# Interface changes in a minibinder against a DUF4031 protein

## The starting design and its site

The starting design is a helical minibinder of 82 residues that lays its second helix across a DUF4031 domain-containing protein from Betaproteobacteria. All structures and outcomes described here are computed predictions, and none has been tested experimentally.

Target sequence: MTVYVDNARIEWQGKFWCHLVADSLSELHSFAILLGLRRSWFQRNASYPHYDITVECREKALLLGAFAGTRVQIITCAKKMKSELLQEALAQECQLCLFL

Starting binder sequence: HFKLKDFVNVLRKYMSDEELIIEIAMNFWFEAYVVAYDAGESETDDEMAEKVLKNLLKNYGVKSDAEAKEVAKKVIEEVKNQ

The predicted pose of the binder on its target:
Amino acid sequence: MTVYVDNARIEWQGKFWCHLVADSLSELHSFAILLGLRRSWFQRNASYPHYDITVECREKALLLGAFAGTRVQIITCAKKMKSELLQEALAQECQLCLFL
Amino acid sequence: HFKLKDFVNVLRKYMSDEELIIEIAMNFWFEAYVVAYDAGESETDDEMAEKVLKNLLKNYGVKSDAEAKEVAKKVIEEVKNQ
């Protein structure tokens, strides 16, 4: 039930970027919809799942109920969501093997 | 300290897909952040950074395992010299 934003300020194309993470993929994607993010912006192919958001979007996220996450909170969320993605991939692979 | 522009510029020497270059550079920042934390450090050293970039180049299918290791070493060295 918790969504976090970090304090990164990565400069690209005249904007500063940070990260949106959550305790679960479901919470992350639900909150991203509230922010007006497109699902295609989700970084599922990264080593750790997240959305990249501008600092302006970060302020909107905080107003909508996200928390400014500590380093530990951000990384804990990233690892939990990575584990969730890996479990989903393993479950799909097992289903395919049963049909082959 | 990390400047995405410098990292992207060096990566352009080794690959041509601009969207992929930017995606790799953005994800490098986040994975390096996690790896440094797990090591009890505020930042990666060169060896950790090379491993992170090698894995990204391999995972995105840009380079073979051997090429990814060689390219990652060169990129990290070149970025450090910026």

On binder helix 2, Phe30 sits among target His19, Tyr48, His50, Ile74 and Ala78. Binder Asn27 and Glu31 face the target loop running from Gln43 to His50. Binder Tyr33, Val34 and Tyr37 lie against the target helix bearing Arg71 and Ile75, and binder Asp38 forms a salt bridge with target Lys79. Binder helix 1 helps cover target Trp12, on a strand.

Each trial changes binder residues in the best design so far and is compared with that design.

## The central helix and its flanks

Trial 1 changes Met26 to Gln, Tyr33 to Phe and Ala36 to Glu. Met26 rests on target Trp17 and Asp52. Tyr33 contacts target Arg71 and Ile75 and hydrogen-bonds to that arginine through a backbone atom, while Ala36 only grazes it. The variant ranks far lower, and no reliable placement on the target emerges. Making a packed methionine polar may be costly, but the three effects cannot be separated.

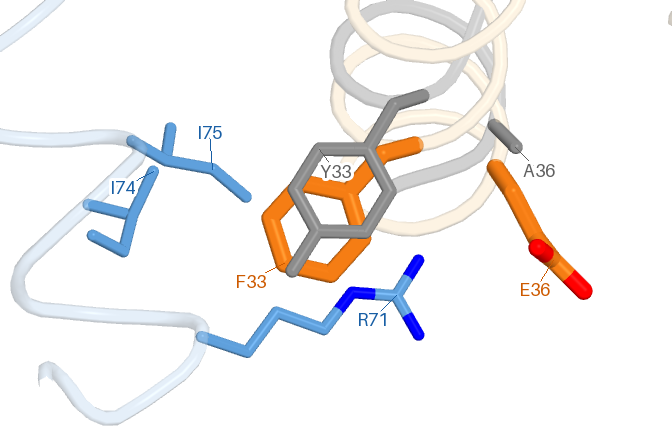
Binder Tyr33 to Phe and Ala36 to Glu beside target Arg71, Ile74 and Ile75, with old side chains gray, new ones orange and target residues blue. Throughout, dashed lines are the polar contacts of just the one model drawn; some don't hold up in repeat predictions, and the text doesn't count them.

Trial 2 changes Arg12 to Leu and Glu41 to Asp. Arg12 has no lasting target contact, and Glu41, in a loop, makes a backbone hydrogen bond with target Arg71. This design ranks lower. Asp41 keeps the bond and Leu12 stays unengaged, although binder Phe30 loses contact with target His50. The contacts at the changed positions do not explain the drop.

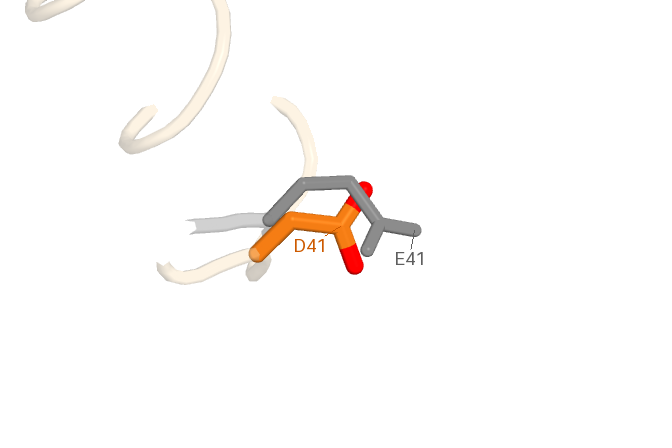
Binder Glu41 to Asp, with no target residue near enough to draw.

Trial 3 changes Leu4 to Val, Glu23 to Gln and Glu31 to Asp. Leu4 lies against target Ile10 and Trp12, Glu23 brushes target Gln43 and Asn45, and Glu31 contacts target Ser47 and Tyr48, hydrogen-bonding to the serine. The result ranks far higher, and all three changes carry forward.

Asp31 keeps those contacts and adds hydrogen bonds to the backbone of target Ser47 and Tyr48. Val4 retains only target Trp12, and Gln23 grazes target Gln43. On binder helix 3, Asn59 gains a hydrogen bond to the target's Asn45 backbone and Tyr60 one to target Gln43, while binder Met26 leaves target Asp52 and Glu41 loses its bond. The shorter acid plausibly suits the loop's backbone amides, though its contribution is not isolated.

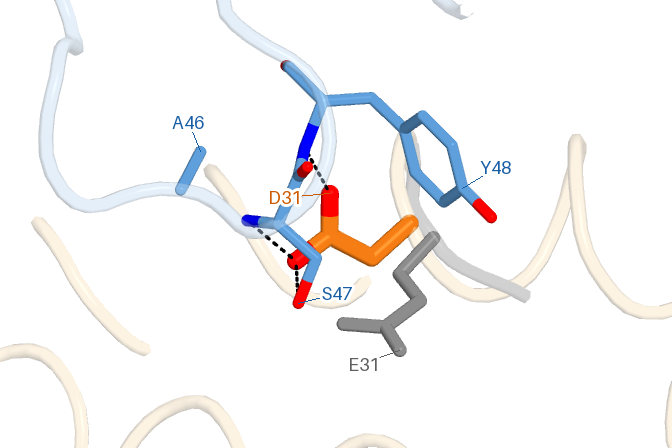
Binder Glu31 to Asp with target Ala46, Ser47 and Tyr48.

## Around target Gln43 and Trp12

Trial 4 changes Met26 to Ile, Asn27 to Thr and Asn55 to His. Met26 now touches target Ile10, Trp12 and Trp17. Asn27 hydrogen-bonds to target Gln43 and His50 and rests on target Ala46, while Asn55 just reaches target Ser47. The design ranks far lower, with no dependable binding arrangement predicted. Adjacent beta-branched residues may fit this helix poorly, but no single change can be blamed.

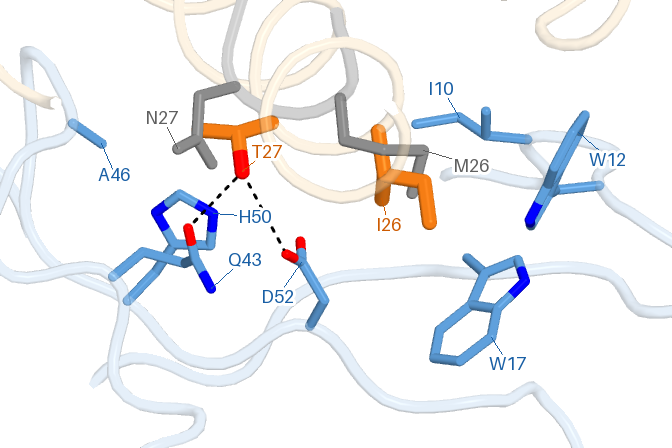
Binder Asn27 to Thr and Met26 to Ile near target Trp12, Trp17, Gln43 and His50.

Trial 5 changes only Asn27 to Ser, replacing the side chain bonded to target Gln43 and His50. It ranks higher and becomes the best design so far. Ser27 keeps the bond to target Gln43 and the contact with target Ala46 but gives up the histidine, and binder Met26 regains target Asp52. A smaller polar residue probably lets the helix settle more comfortably, outweighing the lost hydrogen bond.

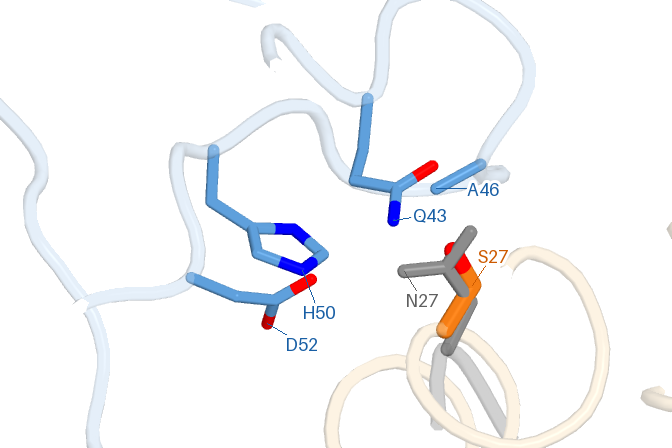
Binder Asn27 to Ser with target Gln43, Ala46, His50 and Asp52.

Trial 6 changes Val4 to Lys, where the valine leans on target Trp12. The variant ranks far lower, and its position on the target becomes uncertain. A charged side chain likely disrupts the nonpolar cover over the tryptophan, or the binder's own packing.

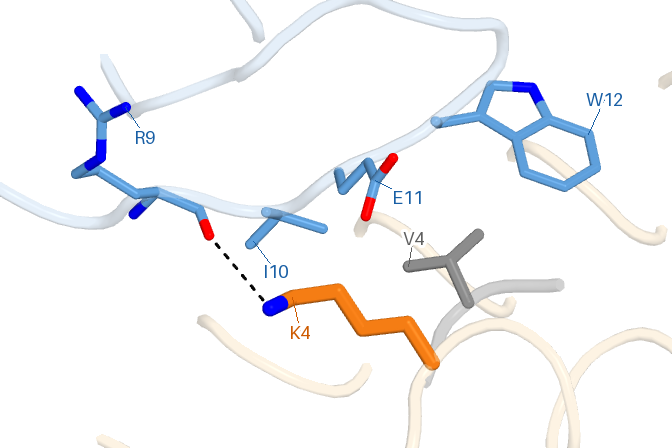
Binder Val4 to Lys beside target Arg9, Ile10, Glu11 and Trp12.

## The target helix and the neighboring loop

Trial 7 changes Val35 to Ile and Tyr37 to Gln. Val35 skims target Tyr48, while Tyr37 covers target Arg71, Val72 and Ile75. The pair ranks far lower. Ile35 now rests on target Tyr48, Gln37 hydrogen-bonds to target Arg71, and binder Phe30 reaches target Val21. However, position 37 loses target Val72 and binder Val34 loses target Ile75, suggesting that the gains do not repay weaker nonpolar cover of the target helix.

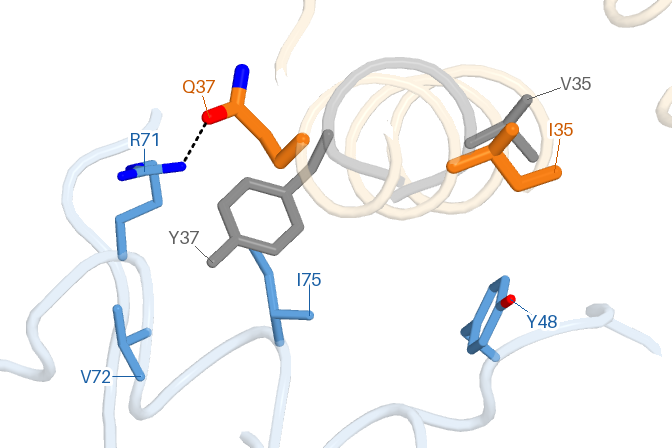
Binder Tyr37 to Gln and Val35 to Ile with target Tyr48, Arg71, Val72 and Ile75.

Trial 8 changes Ser27 to Asn and Val34 to Ile. Ser27 meets target Gln43 and Ala46, and Val34 sits against target Tyr48 and Ile75. This combination ranks lower. Ile34 keeps the same partners and Asn27 restores the bond to target His50, but binder Met26 loses target Asp52. Binder Asp31 also loses target Ala46 and its bond to the target's Tyr48 backbone. Given trial 5, asparagine is the likelier cause.

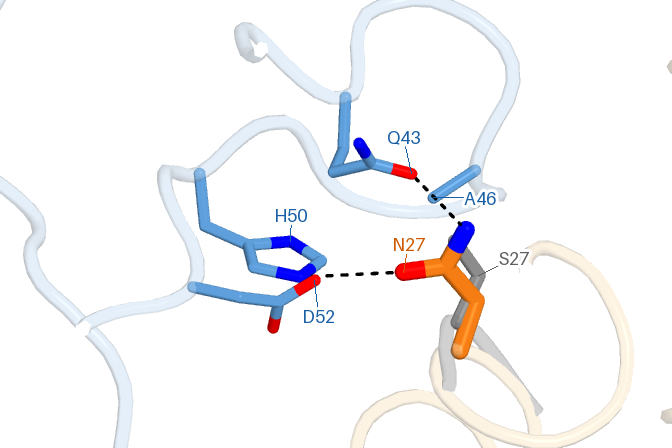
Binder Ser27 to Asn with target Gln43, Ala46, His50 and Asp52.

Trial 9 changes Val8 to Met, Ser27 to Thr and Val34 to Ile. On the target, the old residues touch Trp12, the Gln43 and Ala46 pair, and the Tyr48 and Ile75 pair, respectively. The design ranks far lower. Met8 hardly reaches the tryptophan, Thr27 adds contact with target His50, and Ile34 keeps its partners. Binder Asp31 and Leu56 lose packing against target Tyr48 and Ala46, respectively. Poorer tryptophan cover and crowding at the loop may both contribute.

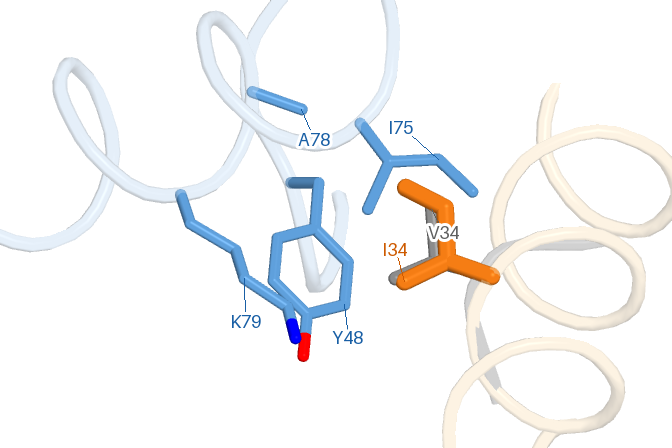
Binder Val34 to Ile with target Tyr48, Ile75, Ala78 and Lys79.

Trial 10 changes Ser27 to Asn and Tyr33 to Met. The serine bonds to target Gln43, and the tyrosine lies on target Arg71 and Ile75. The outcome is a lower rank. Met33 preserves both contacts, while Asn27 again bonds to target His50 and binder Met26 and Asp31 lose packing. The resemblance to trial 8 points toward position 27.

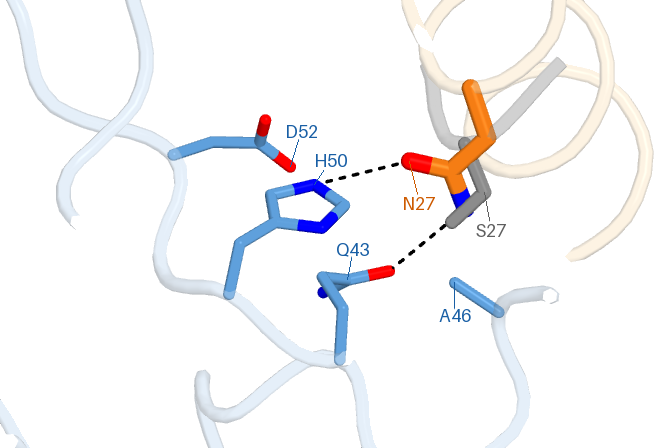
Binder Ser27 to Asn beside target Gln43, Ala46, His50 and Asp52.

Trial 11 combines Ser27 to Asn and Tyr33 to Met, at the same contacts, with Lys58 to Met, where the lysine has no persistent target partner. It also ranks lower. Met58 stays unengaged, Met33 touches only target Ile75, and binder Glu41 recovers its backbone bond with target Arg71. Binder Met26 and Asp31 show the same losses as in trial 8, again suggesting a cost from asparagine.

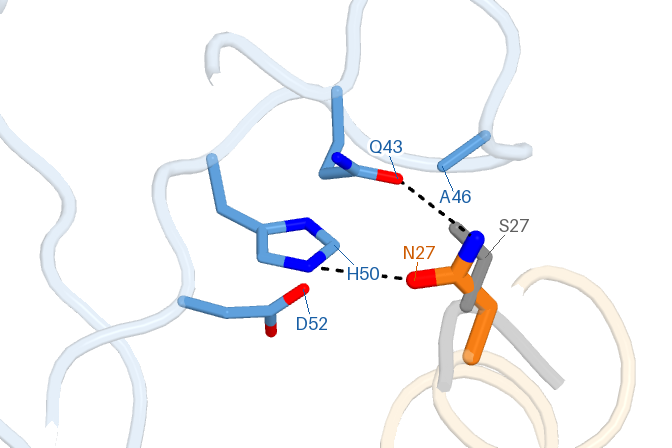
Binder Ser27 to Asn among target Gln43, Ala46, His50 and Asp52.

## The pocket around target His19

Trial 12 changes Gln23 to Glu, Trp29 to His and Val34 to Ile. Gln23 rests on target Gln43, Trp29 spans target Ala8, Ile10 and His19, and Val34 meets target Tyr48 and Ile75. The variant ranks far lower. Ile34 keeps its contacts, His29 retains only target Ile10, and Glu23 scarcely meets target Gln43. Binder Asp31 loses packing on the target loop and binder Asn59 loses its hydrogen bond there, so a looser hold on that loop may be responsible.

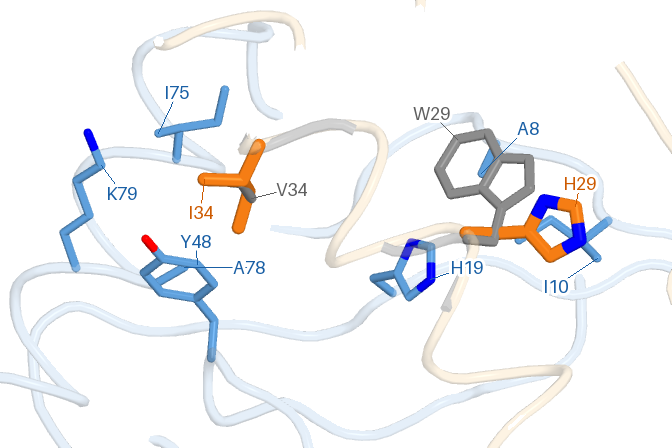
Binder Val34 to Ile and Trp29 to His with target Ala8, Ile10, His19, Tyr48 and Ile75.

Trial 13 changes Phe30 to Tyr and Tyr33 to Phe. Phe30 fills the pocket lined by target His19, Tyr48, His50, Ile74 and Ala78, and Tyr33 contacts target Arg71 and Ile75. The exchange ranks far lower. Tyr30 adds target Val21 and a bond to the target's Ile74 backbone, and Phe33 also reaches that isoleucine, but binder Asp31 loses packing on target Tyr48. Burying a hydroxyl may cost more than the added contacts return, though neither change is tested alone.

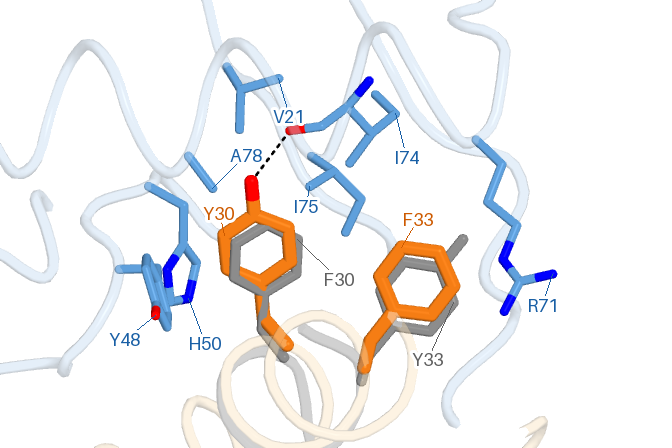
Binder Phe30 to Tyr and Tyr33 to Phe with target Val21, Tyr48, His50, Arg71 and Ile74.

Trial 14 changes Phe30 to Thr, in the same pocket, and Glu41 to Tyr, where the glutamate brushes target Arg71. Ranking far lower, this design has no trustworthy predicted fit. Threonine probably leaves much of the pocket empty, although Tyr41 could contribute.

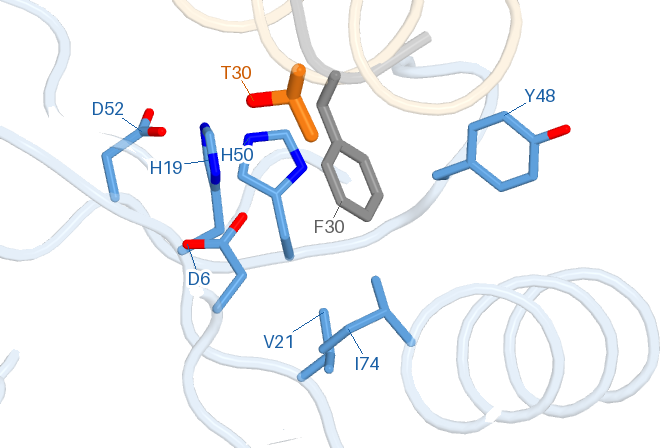
Binder Phe30 to Thr among target His19, Val21, Tyr48, His50 and Ile74.

Trial 15 changes Trp29 to Gln and Val34 to Ile. Trp29 covers target Ala8, Ile10 and His19, and Val34 touches target Tyr48 and Ile75. The pair ranks higher, and both changes are kept. Gln29 touches only target Ile10, Ile34 keeps the valine's partners, and binder Phe30 gains target Val21. Less bulk may let Phe30 seat better, but trial 12 shows the same gain, so that is not sufficient. The difference may be that the loop contacts survive here.

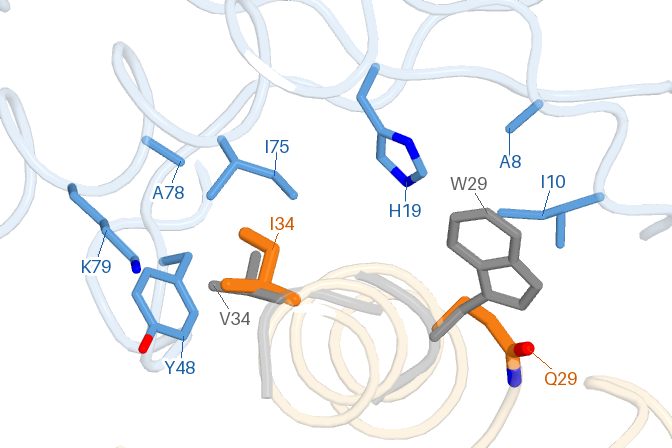
Binder Val34 to Ile and Trp29 to Gln with target Ala8, Ile10, His19, Tyr48 and Ile75.

## The rim of the interface

Trial 16 changes Asp17 to Ser, Ile22 to Glu and Tyr33 to Met. Asp17 sits in a loop without stable target contact, Ile22 touches target Trp12, and Tyr33 lies on target Arg71 and Ile75. The design ranks higher, and all three changes carry forward. Glu22 still rests on the tryptophan and adds a hydrogen bond, presumably to its ring NH. Met33 keeps the tyrosine's partners, and Ser17 remains unengaged. The new bond is a plausible, unisolated source of the gain.

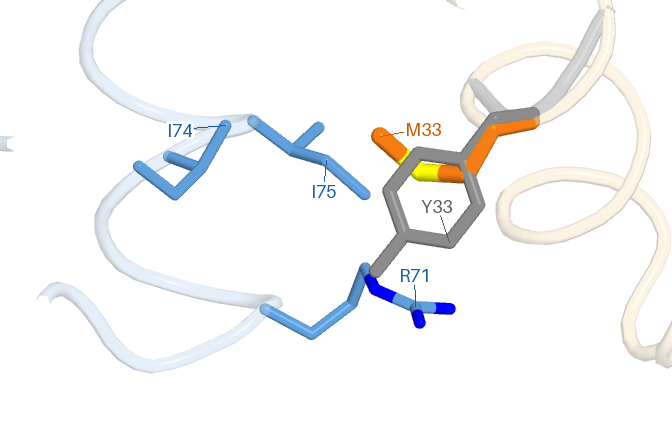
Binder Tyr33 to Met with target Arg71, Ile74 and Ile75.

Trial 17 changes Tyr60 to Trp on helix 3. The tyrosine hydrogen-bonds to target Gln43 and lies against target Asn45 and Ala46. The variant ranks far lower. Trp60 retains only target Asn45, and binder Gln23 loses target Gln43, although binder Ser27 and Asn59 gain hydrogen bonds to the loop. Tryptophan likely fits poorly because it is bulkier and lacks the tyrosine hydroxyl.

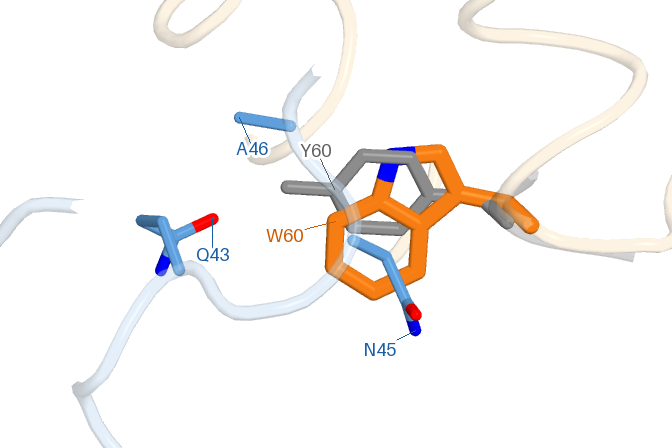
Binder Tyr60 to Trp with target Gln43, Asn45 and Ala46.

## The whole interface

The best design overall comes from trial 16. It ranks far higher than the start and has a confidently predicted interface. It carries Leu4 to Val, Asp17 to Ser, Ile22 to Glu, Glu23 to Gln, Asn27 to Ser, Trp29 to Gln, Glu31 to Asp, Tyr33 to Met and Val34 to Ile.

Final binder sequence: HFKVKDFVNVLRKYMSSEELIEQIAMSFQFDAMIVAYDAGESETDDEMAEKVLKNLLKNYGVKSDAEAKEVAKKVIEEVKNQ

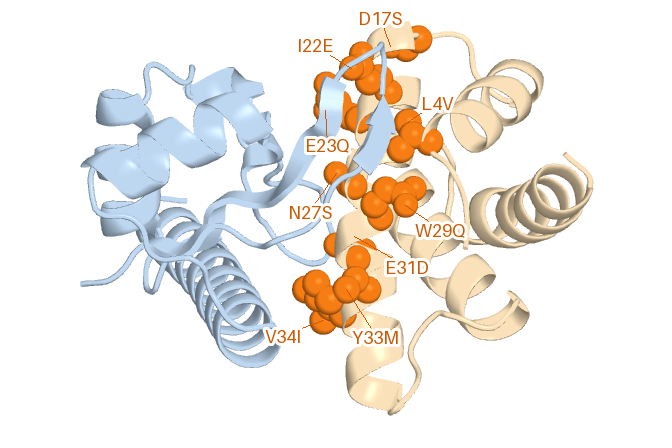
The final complex, with the target pale blue, the binder pale orange and side chains that differ from the start as orange spheres.

The predictions favor a helix that seats Phe30 in the pocket by target His19, with Met26 against target Trp12 and Trp17. Binder Met33, Ile34 and Tyr37 supply nonpolar cover around target Ile75, and binder Asp38 pairs with target Lys79. Around target Trp12, the favored design has small hydrophobic residues at binder positions 4 and 8 and a hydrogen-bond acceptor at 22. Along the target loop, it has short polar residues, Ser27 and Asp31, supported by Gln23 and Tyr60. Binder position 29 needs no large aromatic ring.

Single changes argue against lysine at binder position 4, asparagine at 27 and tryptophan at 60. Combined changes warn, less certainly, against replacing Met26, Phe30 or Tyr37, or placing threonine at 27. Above all, the predictions favor a filled pocket and a close fit to the target loop over extra contacts gained at that loop's expense.